Biochemist: The target is a bacterial TatD family hydrolase, one of a family of metal-dependent enzymes, and the most distinctive residue of the site is its only tryptophan, held in a loop. What surrounds it, and what does the binder bring? The binder is a nanobody, and both chains are numbered sequentially from their first residue.
Target sequence: MERVLELADEYEQLYATIGWHPTEAGTYTDEVEAYLLEKLKHPKVVALGEIGLDYHWMTAPKEVQELVFRRQIQLSKDLNLPFVVHTRDALEDTYEIIK
Starting nanobody: QVQLQESGGGLVQAGGSLRLSCAVSGSGFHIANADWYRQAPGKQRELVASLYPLDYTNYADSVKGRFTITRDNAKNTVYLQMNSLKPEDTAVYYCHALLLLKEDFYDSYPYWGQGTQVTVSS

In silico complex, binder last:
């Protein structure tokens, strides 16, 4: 995350997306969310992503992934940033959360 | 160096209660998620309870309604409150936790405690 932002600062043409991937949902604490929120305010960050659901790897329970996805959608709304969706084997649940 | 230290085990009569603690030694980490496992003599280690971020919890059917997993972030400690204990709850209880560095969330690393004995007599 830090290296991506360093590159975006260094090169005029580079922009970043920053997000907490669903395969890492099992580590999305309130402290992680606060850290993410600060990094999303960087002027070269153009979207929150990738975020969503991954039922193929299922590295965290579906319920945890859905909670984390909903929390990051809320960050997108609060910051007026678009978000980039990752979905795998989870299309119907992804649609129901986004709609 | 980082260690998980369980405490709170011991001998208790059936129907009684115990609270197990799992403390992270040192500073610079916080607990991302944690589990309690148990292993009875001659049996495989089994998952008892899990605490995920955002207060999502999950329990084995055999302990649901009797055991509660909680955390205290200020003390960097996870607890297992065990009520209405039965002789079949007798086991060594192990803490397992995924820790994150506080500064940049660079690494998540799993750690095991050494275990604490819980013995429930009839």
């Amino acid at each position: 995350m830090e290296r991506v932002l360093e590159l975006a600062d260094e090169y005029e043409q580079l922009y970043a997306t920053i997000g907490w991937h669903p395969t890492e949902a099992g580590t999305y604490t309130d402290e992680v969310e606060a850290y993410l929120l600060e990094k999303l305010k960087h002027p070269k960050v153009v979207a929150l992503g990738e975020i969503g659901l991954d039922y193929h790897w299922m590295t965290a329970p579906k319920e945890v992934q859905e909670l984390v996805f909903r929390r990051q959608i809320q960050l997108s709304k609060d910051l007026n940033l678009p978000f980039v969706v990752h979905t795998r084997d989870a299309l119907e649940d992804t649609y129901e959360i986004i709609k | 160096q980082v260690q998980l230290q369980e405490s709170g085990g011991g001998l208790v009569q059936a129907g009684g209660s115990l609270r197990l603690s799992c403390a992270v030694s040192g500073s610079g980490f916080h607990i991302a998620n944690a589990d309690w496992y148990r292993q009875a003599p001659g049996k495989q280690r089994e998952l008892v309870a899990s605490l995920y971020p955002l207060d999502y919890t999950n329990y084995a059917d055999s302990v649901k309604g009797r055991f509660t997993i909680t955390r205290d972030n200020a003390k960097n400690t996870v607890y297992l409150q065990m009520n209405s204990l039965k002789p079949e709850d007798t086991a060594v209880y192990y803490c397992h936790a995924l820790l994150l560095l506080k500064e940049d969330f660079y690494d998540s690393y799993p750690y095991w405690g050494q275990g604490t004995q819980v013995t429930v007599s009839s």

Structural biologist: The tryptophan is Trp20. Around it lie the loop Gly26 to Thr29, a helix presenting Glu31, Val32 and Tyr35, and a second helix presenting Glu63, Val64, Leu67, Val68 and Arg71. The nanobody covers these with three loops, CDR1, CDR2 and CDR3. Every structure and every outcome we discuss is a model's prediction; no assay has measured binding.

Biochemist: Start in CDR2. Tyr52 lies against the target's Pro61 and Val64. The first candidate carries Tyr52Ile, trading the ring for a smaller branched side chain. What happens?

Structural biologist: Predicted affinity is far lower, so Tyr52 stays. The model no longer places the nanobody with confidence, so there are no new contacts to read. Probably isoleucine is too small to replace the ring's broad apolar surface.

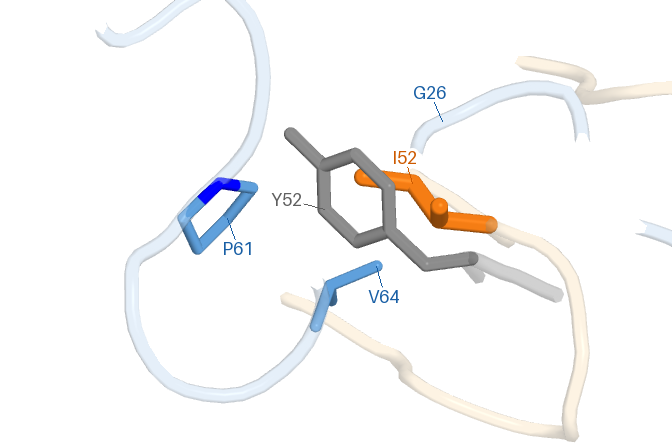
Close-up of Tyr52Ile, with the old side chain in gray, the new one in orange and the target's Gly26, Pro61 and Val64 in blue. Here and below, any dashes link polar atoms that lie close in one sampled model; the text goes by what most predictions agree on, which may be fewer bonds.

Biochemist: Now CDR3. Tyr106 has no steady contact with the target. The mutation is Tyr106Arg, which adds a positive charge. Does it matter at a position that touches nothing?

Structural biologist: Predicted affinity is higher, and Arg106 is carried forward in the reference. Yet the arginine has no steady target contact either, so the contacts don't explain the gain.

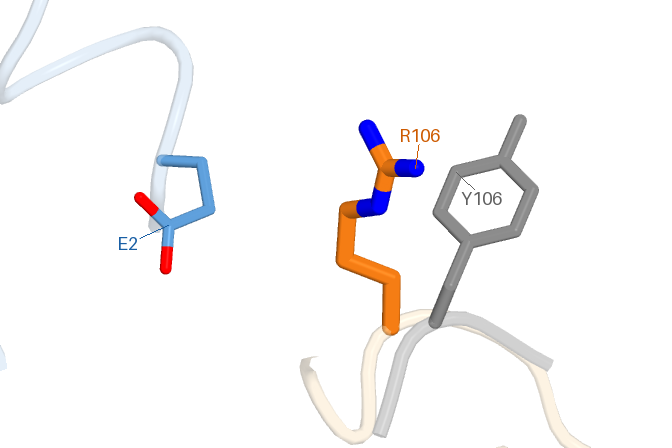
Close-up of Tyr106Arg, with the target's Glu2 drawn.

Biochemist: In CDR1, His30 rests against the target's Thr29 and Glu31. His30Val makes that side chain smaller and purely apolar. How does this candidate compare?

Structural biologist: Its predicted affinity is about level with the reference, which keeps His30. Val30 still meets Glu31 but loses Thr29. That contact seems to be worth little on its own.

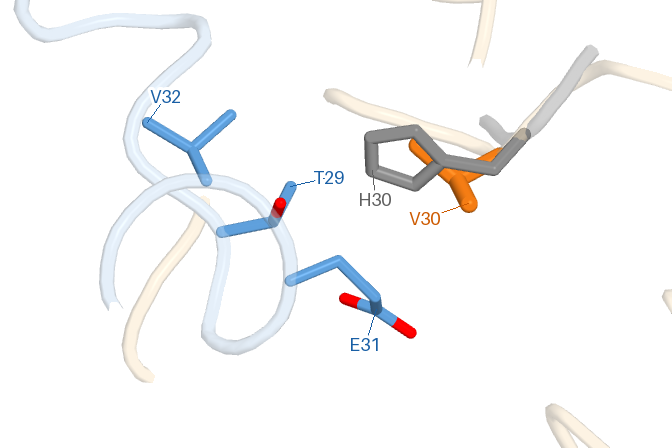
Close-up of His30Val, with the target's Thr29, Glu31 and Val32 drawn.

Biochemist: Back to CDR3, where Phe105 covers Glu31, Val32 and Tyr35 on the first helix. Phe105Leu removes the ring but keeps the position apolar. Is the ring needed?

Structural biologist: Apparently not: predicted affinity is essentially unchanged, and Phe105 remains in the reference. Leu105 keeps Val32 and Tyr35 but not Glu31. Nearby, Arg106 now hydrogen-bonds to the backbone of Gly19 and lies against Trp20, while His30 loses Thr29. These gains and losses may roughly cancel.

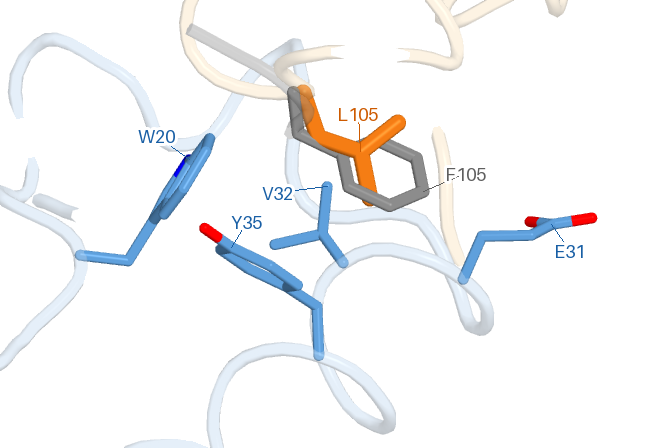
Close-up of Phe105Leu, with the target's Trp20, Glu31, Val32 and Tyr35 drawn.

Biochemist: Leu101 is also in CDR3 but has no steady contact with the target. Leu101Pro puts a rigid residue in the loop. Does the loop tolerate it?

Structural biologist: It does in the model, with predicted affinity much the same and Leu101 retained. Pro101 touches nothing steadily, although Phe105 picks up Trp20. A side chain that makes no contact probably has little to lose.

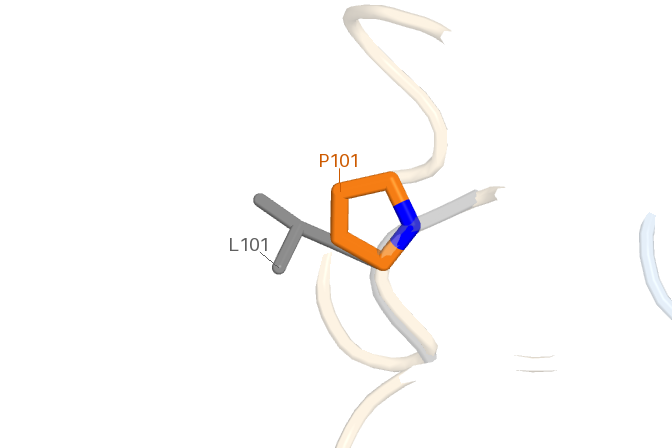
Close-up of Leu101Pro, where no target residue is close enough to be drawn.

Biochemist: The next candidate has two mutations. Leu54Glu is in CDR2, where the leucine meets Leu67, Val68 and Arg71 on the second helix. Phe105Gln is in CDR3, where the phenylalanine covers Glu31, Val32 and Tyr35. Both replace apolar side chains with polar ones. What is the result?

Structural biologist: Predicted affinity is far lower, and the reference keeps both original residues. No trustworthy placement of the nanobody remains. Polar groups probably suit these largely apolar contacts poorly, but the pair can't tell us which mutation does the damage.

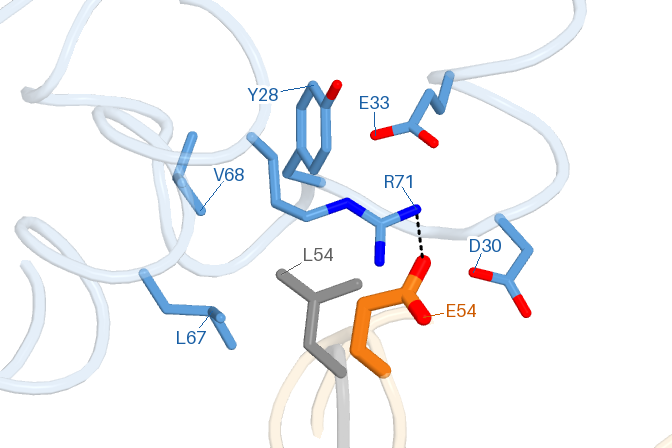
Close-up of Leu54Glu from the double mutant, with Leu67, Val68 and Arg71 among the target residues drawn.

Biochemist: Ala32, in CDR1, sits against the target's Thr27. Ala32Asn offers a somewhat larger, polar side chain. Could it find a partner in that loop?

Structural biologist: The model finds none. Predicted affinity is far lower, the pose is lost, and Ala32 stays. Either the added size or the added polarity could be at fault.

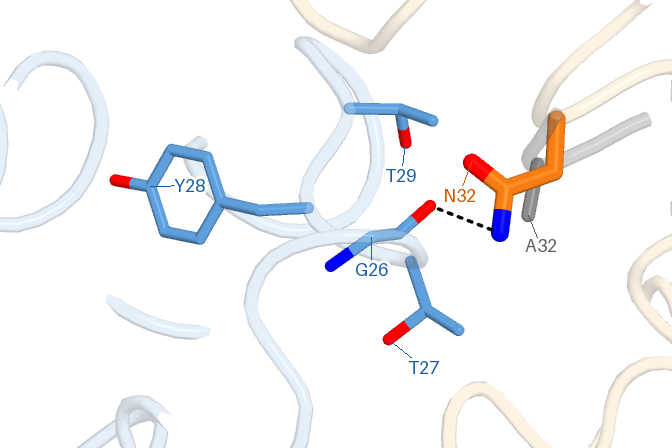
Close-up of Ala32Asn, with the target's Gly26, Thr27, Tyr28 and Thr29 drawn.

Biochemist: Then take polarity away. Ala32Leu, at the same contact with Thr27, is larger but apolar. Does that separate the two explanations?

Structural biologist: It helps. Predicted affinity is again far lower, once more without a reliable pose, and alanine is kept. Since a polar and an apolar replacement both fail in the model, the likelier common problem is size: there seems to be little room beside Thr27.

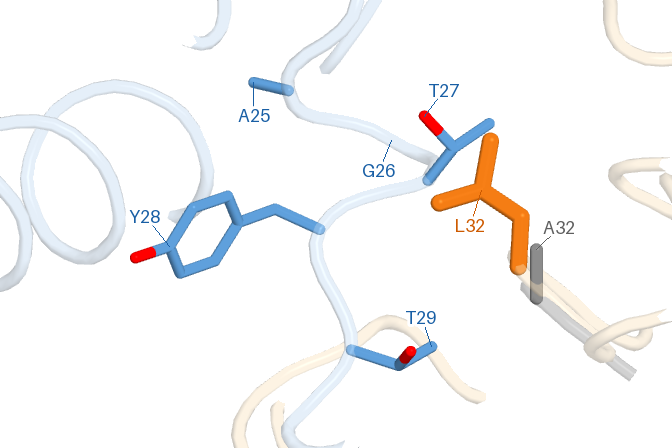
Close-up of Ala32Leu, laid onto the earlier design's pose, with the target's Ala25, Gly26, Thr27, Tyr28 and Thr29 drawn.

Biochemist: Tyr56, in CDR2, hydrogen-bonds to the target's Glu63 and also lies against Val64 and Leu67. Tyr56Arg would set a positive charge near that glutamate. Is charge a fair exchange for the ring?

Structural biologist: Not here. Predicted affinity is far lower, and Tyr56 remains. The model gives no dependable pose, so we can't see whether the arginine reaches Glu63. Tyrosine may suit the site better because it combines a polar group with an apolar ring.

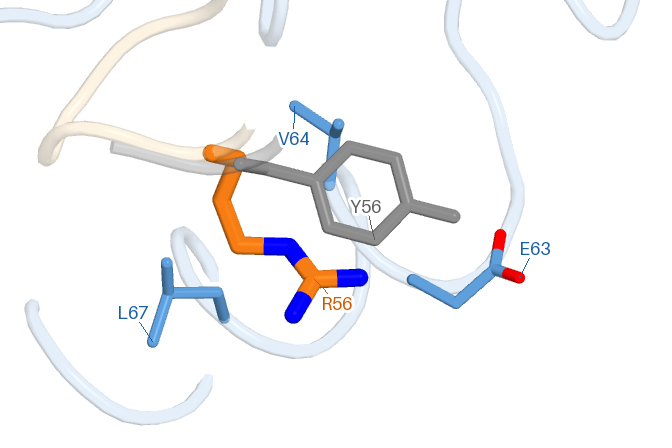
Close-up of Tyr56Arg, with the target's Glu63, Val64 and Leu67 drawn.

Biochemist: Pro53, also in CDR2, touches the whole run from Gly26 to Thr29. Pro53Phe brings a much larger aromatic side chain. Does more surface help?

Structural biologist: Predicted affinity is lower, so the proline stays. Phe53 keeps Tyr28 and Thr29 and reaches Asp30 and Arg71, but it gives up Gly26 and Thr27. Tyr52 moves onto Gly26, and Leu54 loses Arg71. The bulky ring probably disturbs its neighbors more than its new contacts repay.

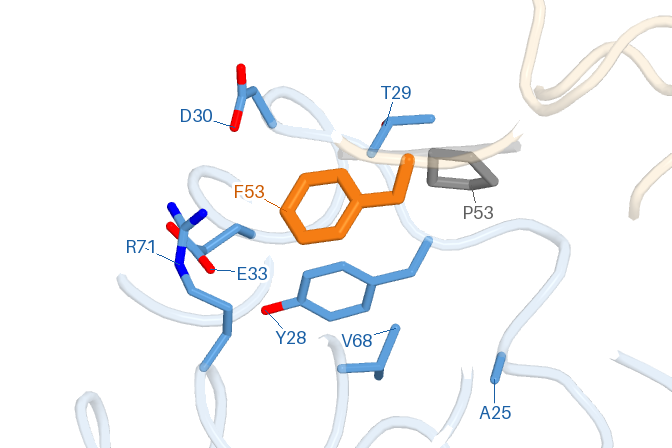
Close-up of Pro53Phe, with Tyr28, Thr29, Asp30 and Arg71 among the target residues drawn.

Biochemist: Return to Phe105 and its contacts with Glu31, Val32 and Tyr35. Phe105Tyr keeps the ring and adds a hydroxyl. Is there a use for it?

Structural biologist: None that shows. Predicted affinity is about equal, Tyr105 meets the same three residues, and phenylalanine stays in the reference. The ring's contacts seem to account for most of what this side chain does, and the hydroxyl adds no listed partner.

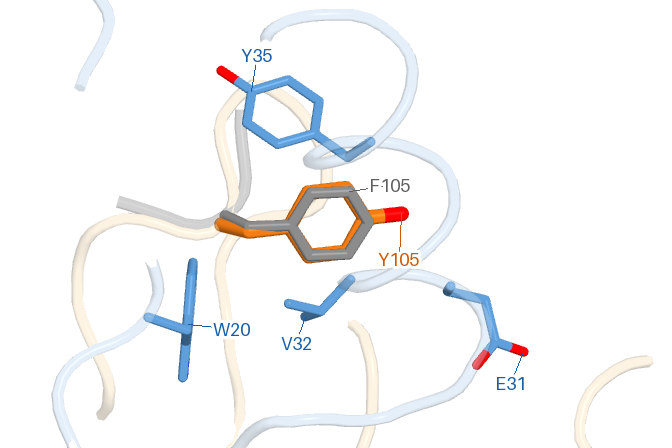
Close-up of Phe105Tyr, with the target's Trp20, Glu31, Val32 and Tyr35 drawn.

Biochemist: Next door is Arg106, which has no steady contact in the reference. Arg106Phe swaps its charge for an aromatic ring. What does the ring do?

Structural biologist: It rearranges the loop, but predicted affinity hardly moves, and Arg106 is retained. Phe106 takes over Glu31, Val32 and Tyr35, while Phe105 leaves them for Glu2. One ring seems to stand in for the other, which would explain the small net effect.

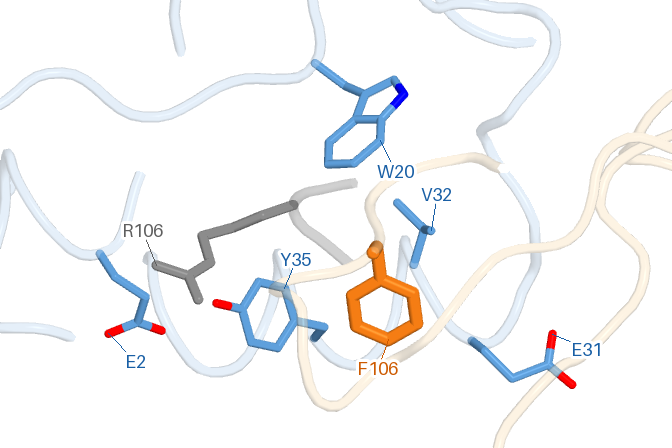
Close-up of Arg106Phe, with the target's Glu2, Trp20, Glu31, Val32 and Tyr35 drawn.

Biochemist: In CDR1, the side chain of Asn33 hydrogen-bonds to the backbone of the target's Gly26. Asn33Lys is longer and charged. Can it keep hold of that loop?

Structural biologist: Only weakly. Predicted affinity is lower, and asparagine stays. Lys33 just grazes Gly26, and the hydrogen bond is gone. Losing that bond is the likely cost.

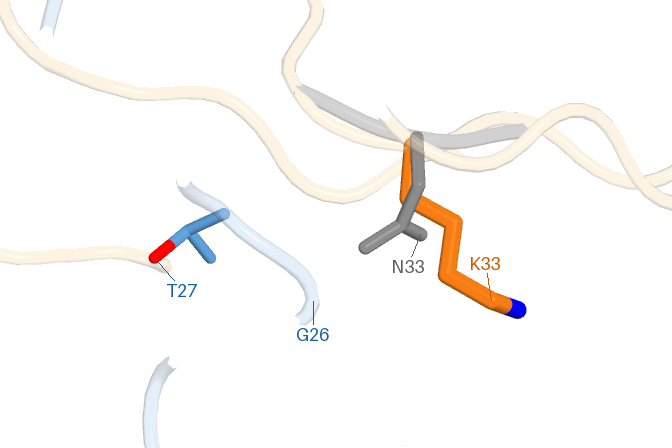
Close-up of Asn33Lys, with the target's Gly26 and Thr27 drawn.

Biochemist: Tyr52 again, against Pro61 and Val64. Tyr52Val is another small, branched, apolar choice. Does it fare differently from isoleucine?

Structural biologist: No, predicted affinity is far lower here too, with no confident placement, and Tyr52 stays. Both replacements are apolar, so greasiness alone seems insufficient; the size or aromatic character of tyrosine probably matters.

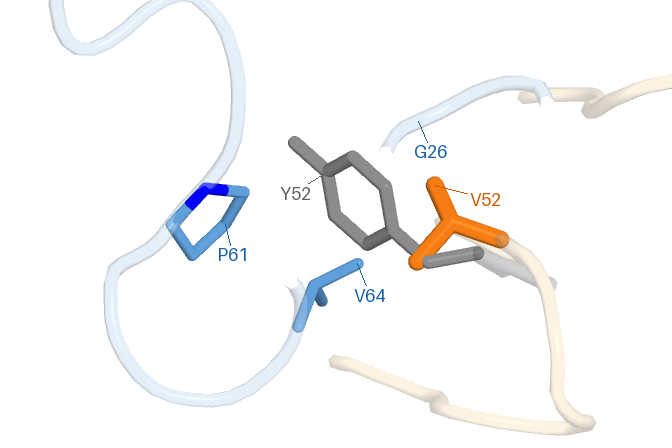
Close-up of Tyr52Val, with the target's Gly26, Pro61 and Val64 drawn.

Biochemist: The next candidate joins two mutations already seen singly: His30Val, where histidine meets Thr29 and Glu31, and Phe105Leu, where phenylalanine meets Glu31, Val32 and Tyr35. Do they behave differently together?

Structural biologist: They do. Predicted affinity is higher, and both Val30 and Leu105 enter the reference alongside Arg106. Val30 keeps Glu31, and Leu105 holds all three of its predecessor's contacts. Arg106 now lies against Trp20, while Pro53 loses Thr29. Smaller side chains at both positions may let the loops settle better, but neither mutation alone earns the credit.

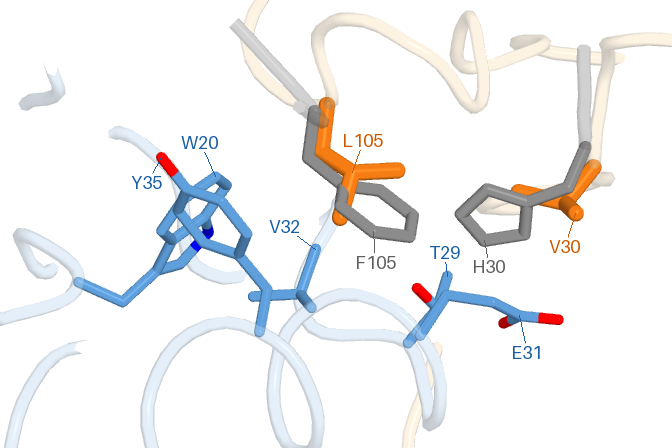
Close-up of His30Val and Phe105Leu, with the target's Trp20, Thr29, Glu31, Val32 and Tyr35 drawn.

Biochemist: With that new background, Tyr56Arg can be asked again. Tyr56 now touches Pro61, Glu63, Val64 and Leu67, and still hydrogen-bonds to Glu63. Does the arginine do any better?

Structural biologist: Predicted affinity is still lower, though the drop is less severe than before, and Tyr56 stays. This time the pose is readable. Arg56 forms a salt bridge with Glu63 and keeps Val64 and Leu67, but Pro61 is lost, and Leu54 lets go of Val68. The new charge pair probably doesn't make up for the lost ring and the looser apolar contacts.

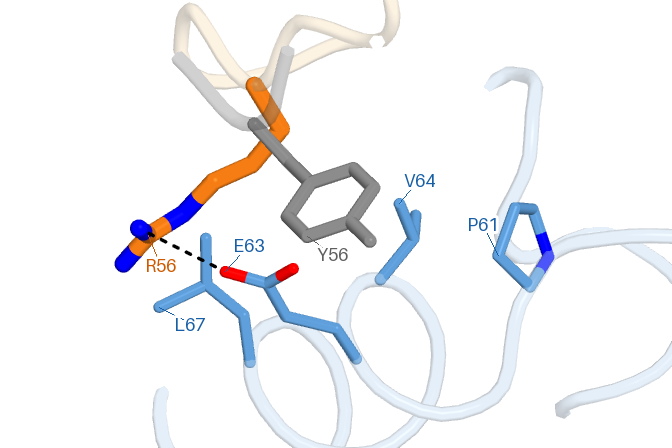
Close-up of Tyr56Arg in the later background, with the target's Pro61, Glu63, Val64 and Leu67 drawn.

Biochemist: Leu98, at the start of CDR3, makes only a slight contact with Thr27. Leu98Ile keeps the same atoms but moves the branch closer to the backbone. Can so small a change register?

Structural biologist: It does: predicted affinity is higher, and Ile98 joins the reference. Its contact with Thr27 is as slight as before, so the contacts offer no explanation. A change in how the loop itself packs is possible, but nothing here shows it.

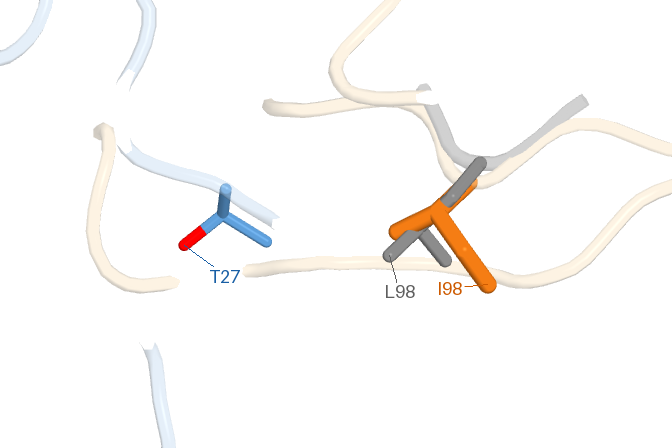
Close-up of Leu98Ile, with the target's Thr27 drawn.

Biochemist: Which design stands as the overall best, and how does it compare with the start?

Structural biologist: It is the one carrying His30Val, Leu98Ile, Phe105Leu and Tyr106Arg, and its predicted affinity is far higher than the starting design's. In its confident modelled pose, Arg106 forms a salt bridge with Glu2, hydrogen-bonds to the backbone of Gly19 and lies against Trp20.
Final nanobody: QVQLQESGGGLVQAGGSLRLSCAVSGSGFVIANADWYRQAPGKQRELVASLYPLDYTNYADSVKGRFTITRDNAKNTVYLQMNSLKPEDTAVYYCHAILLLKEDLRDSYPYWGQGTQVTVSS

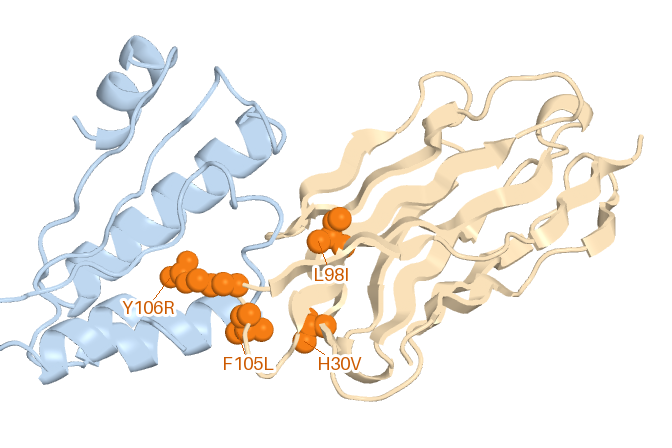
The whole final complex, with the target in pale blue, the binder in pale orange and the side chains that differ from the start as orange spheres.

Biochemist: What, then, does this target want from a binder?

Structural biologist: The predictions favor a CDR2 that grips the second helix through tyrosines at 52 and 56. At 52, small apolar residues fail in the model; at 56, arginine loses out even when it pairs with Glu63. Leucine at 54 suits Leu67, Val68 and Arg71. Glutamate there looks risky, but it was tried only together with Phe105Gln, so the blame is shared.

Biochemist: And the loop from Gly26 to Thr29?

Structural biologist: It favors compact neighbors: alanine at 32, with nothing larger, and proline rather than phenylalanine at 53. Asparagine at 33 is worth keeping for its hydrogen bond to the backbone of Gly26, which lysine loses.

Biochemist: Where is there freedom?

Structural biologist: Mostly in CDR3. Position 105 accepts phenylalanine, tyrosine or leucine against Glu31, Val32 and Tyr35, while glutamine remains unresolved. At 106, arginine is favored over tyrosine, but phenylalanine does about as well as arginine, so charge isn't the only solution. Valine at 30 is neutral alone and favorable only alongside leucine at 105. Position 101 tolerates proline, and isoleucine at 98 is favored for reasons the contacts don't reveal. The things to avoid are bulk beside Thr27, loss of the CDR2 rings, and a new charge that costs apolar contact.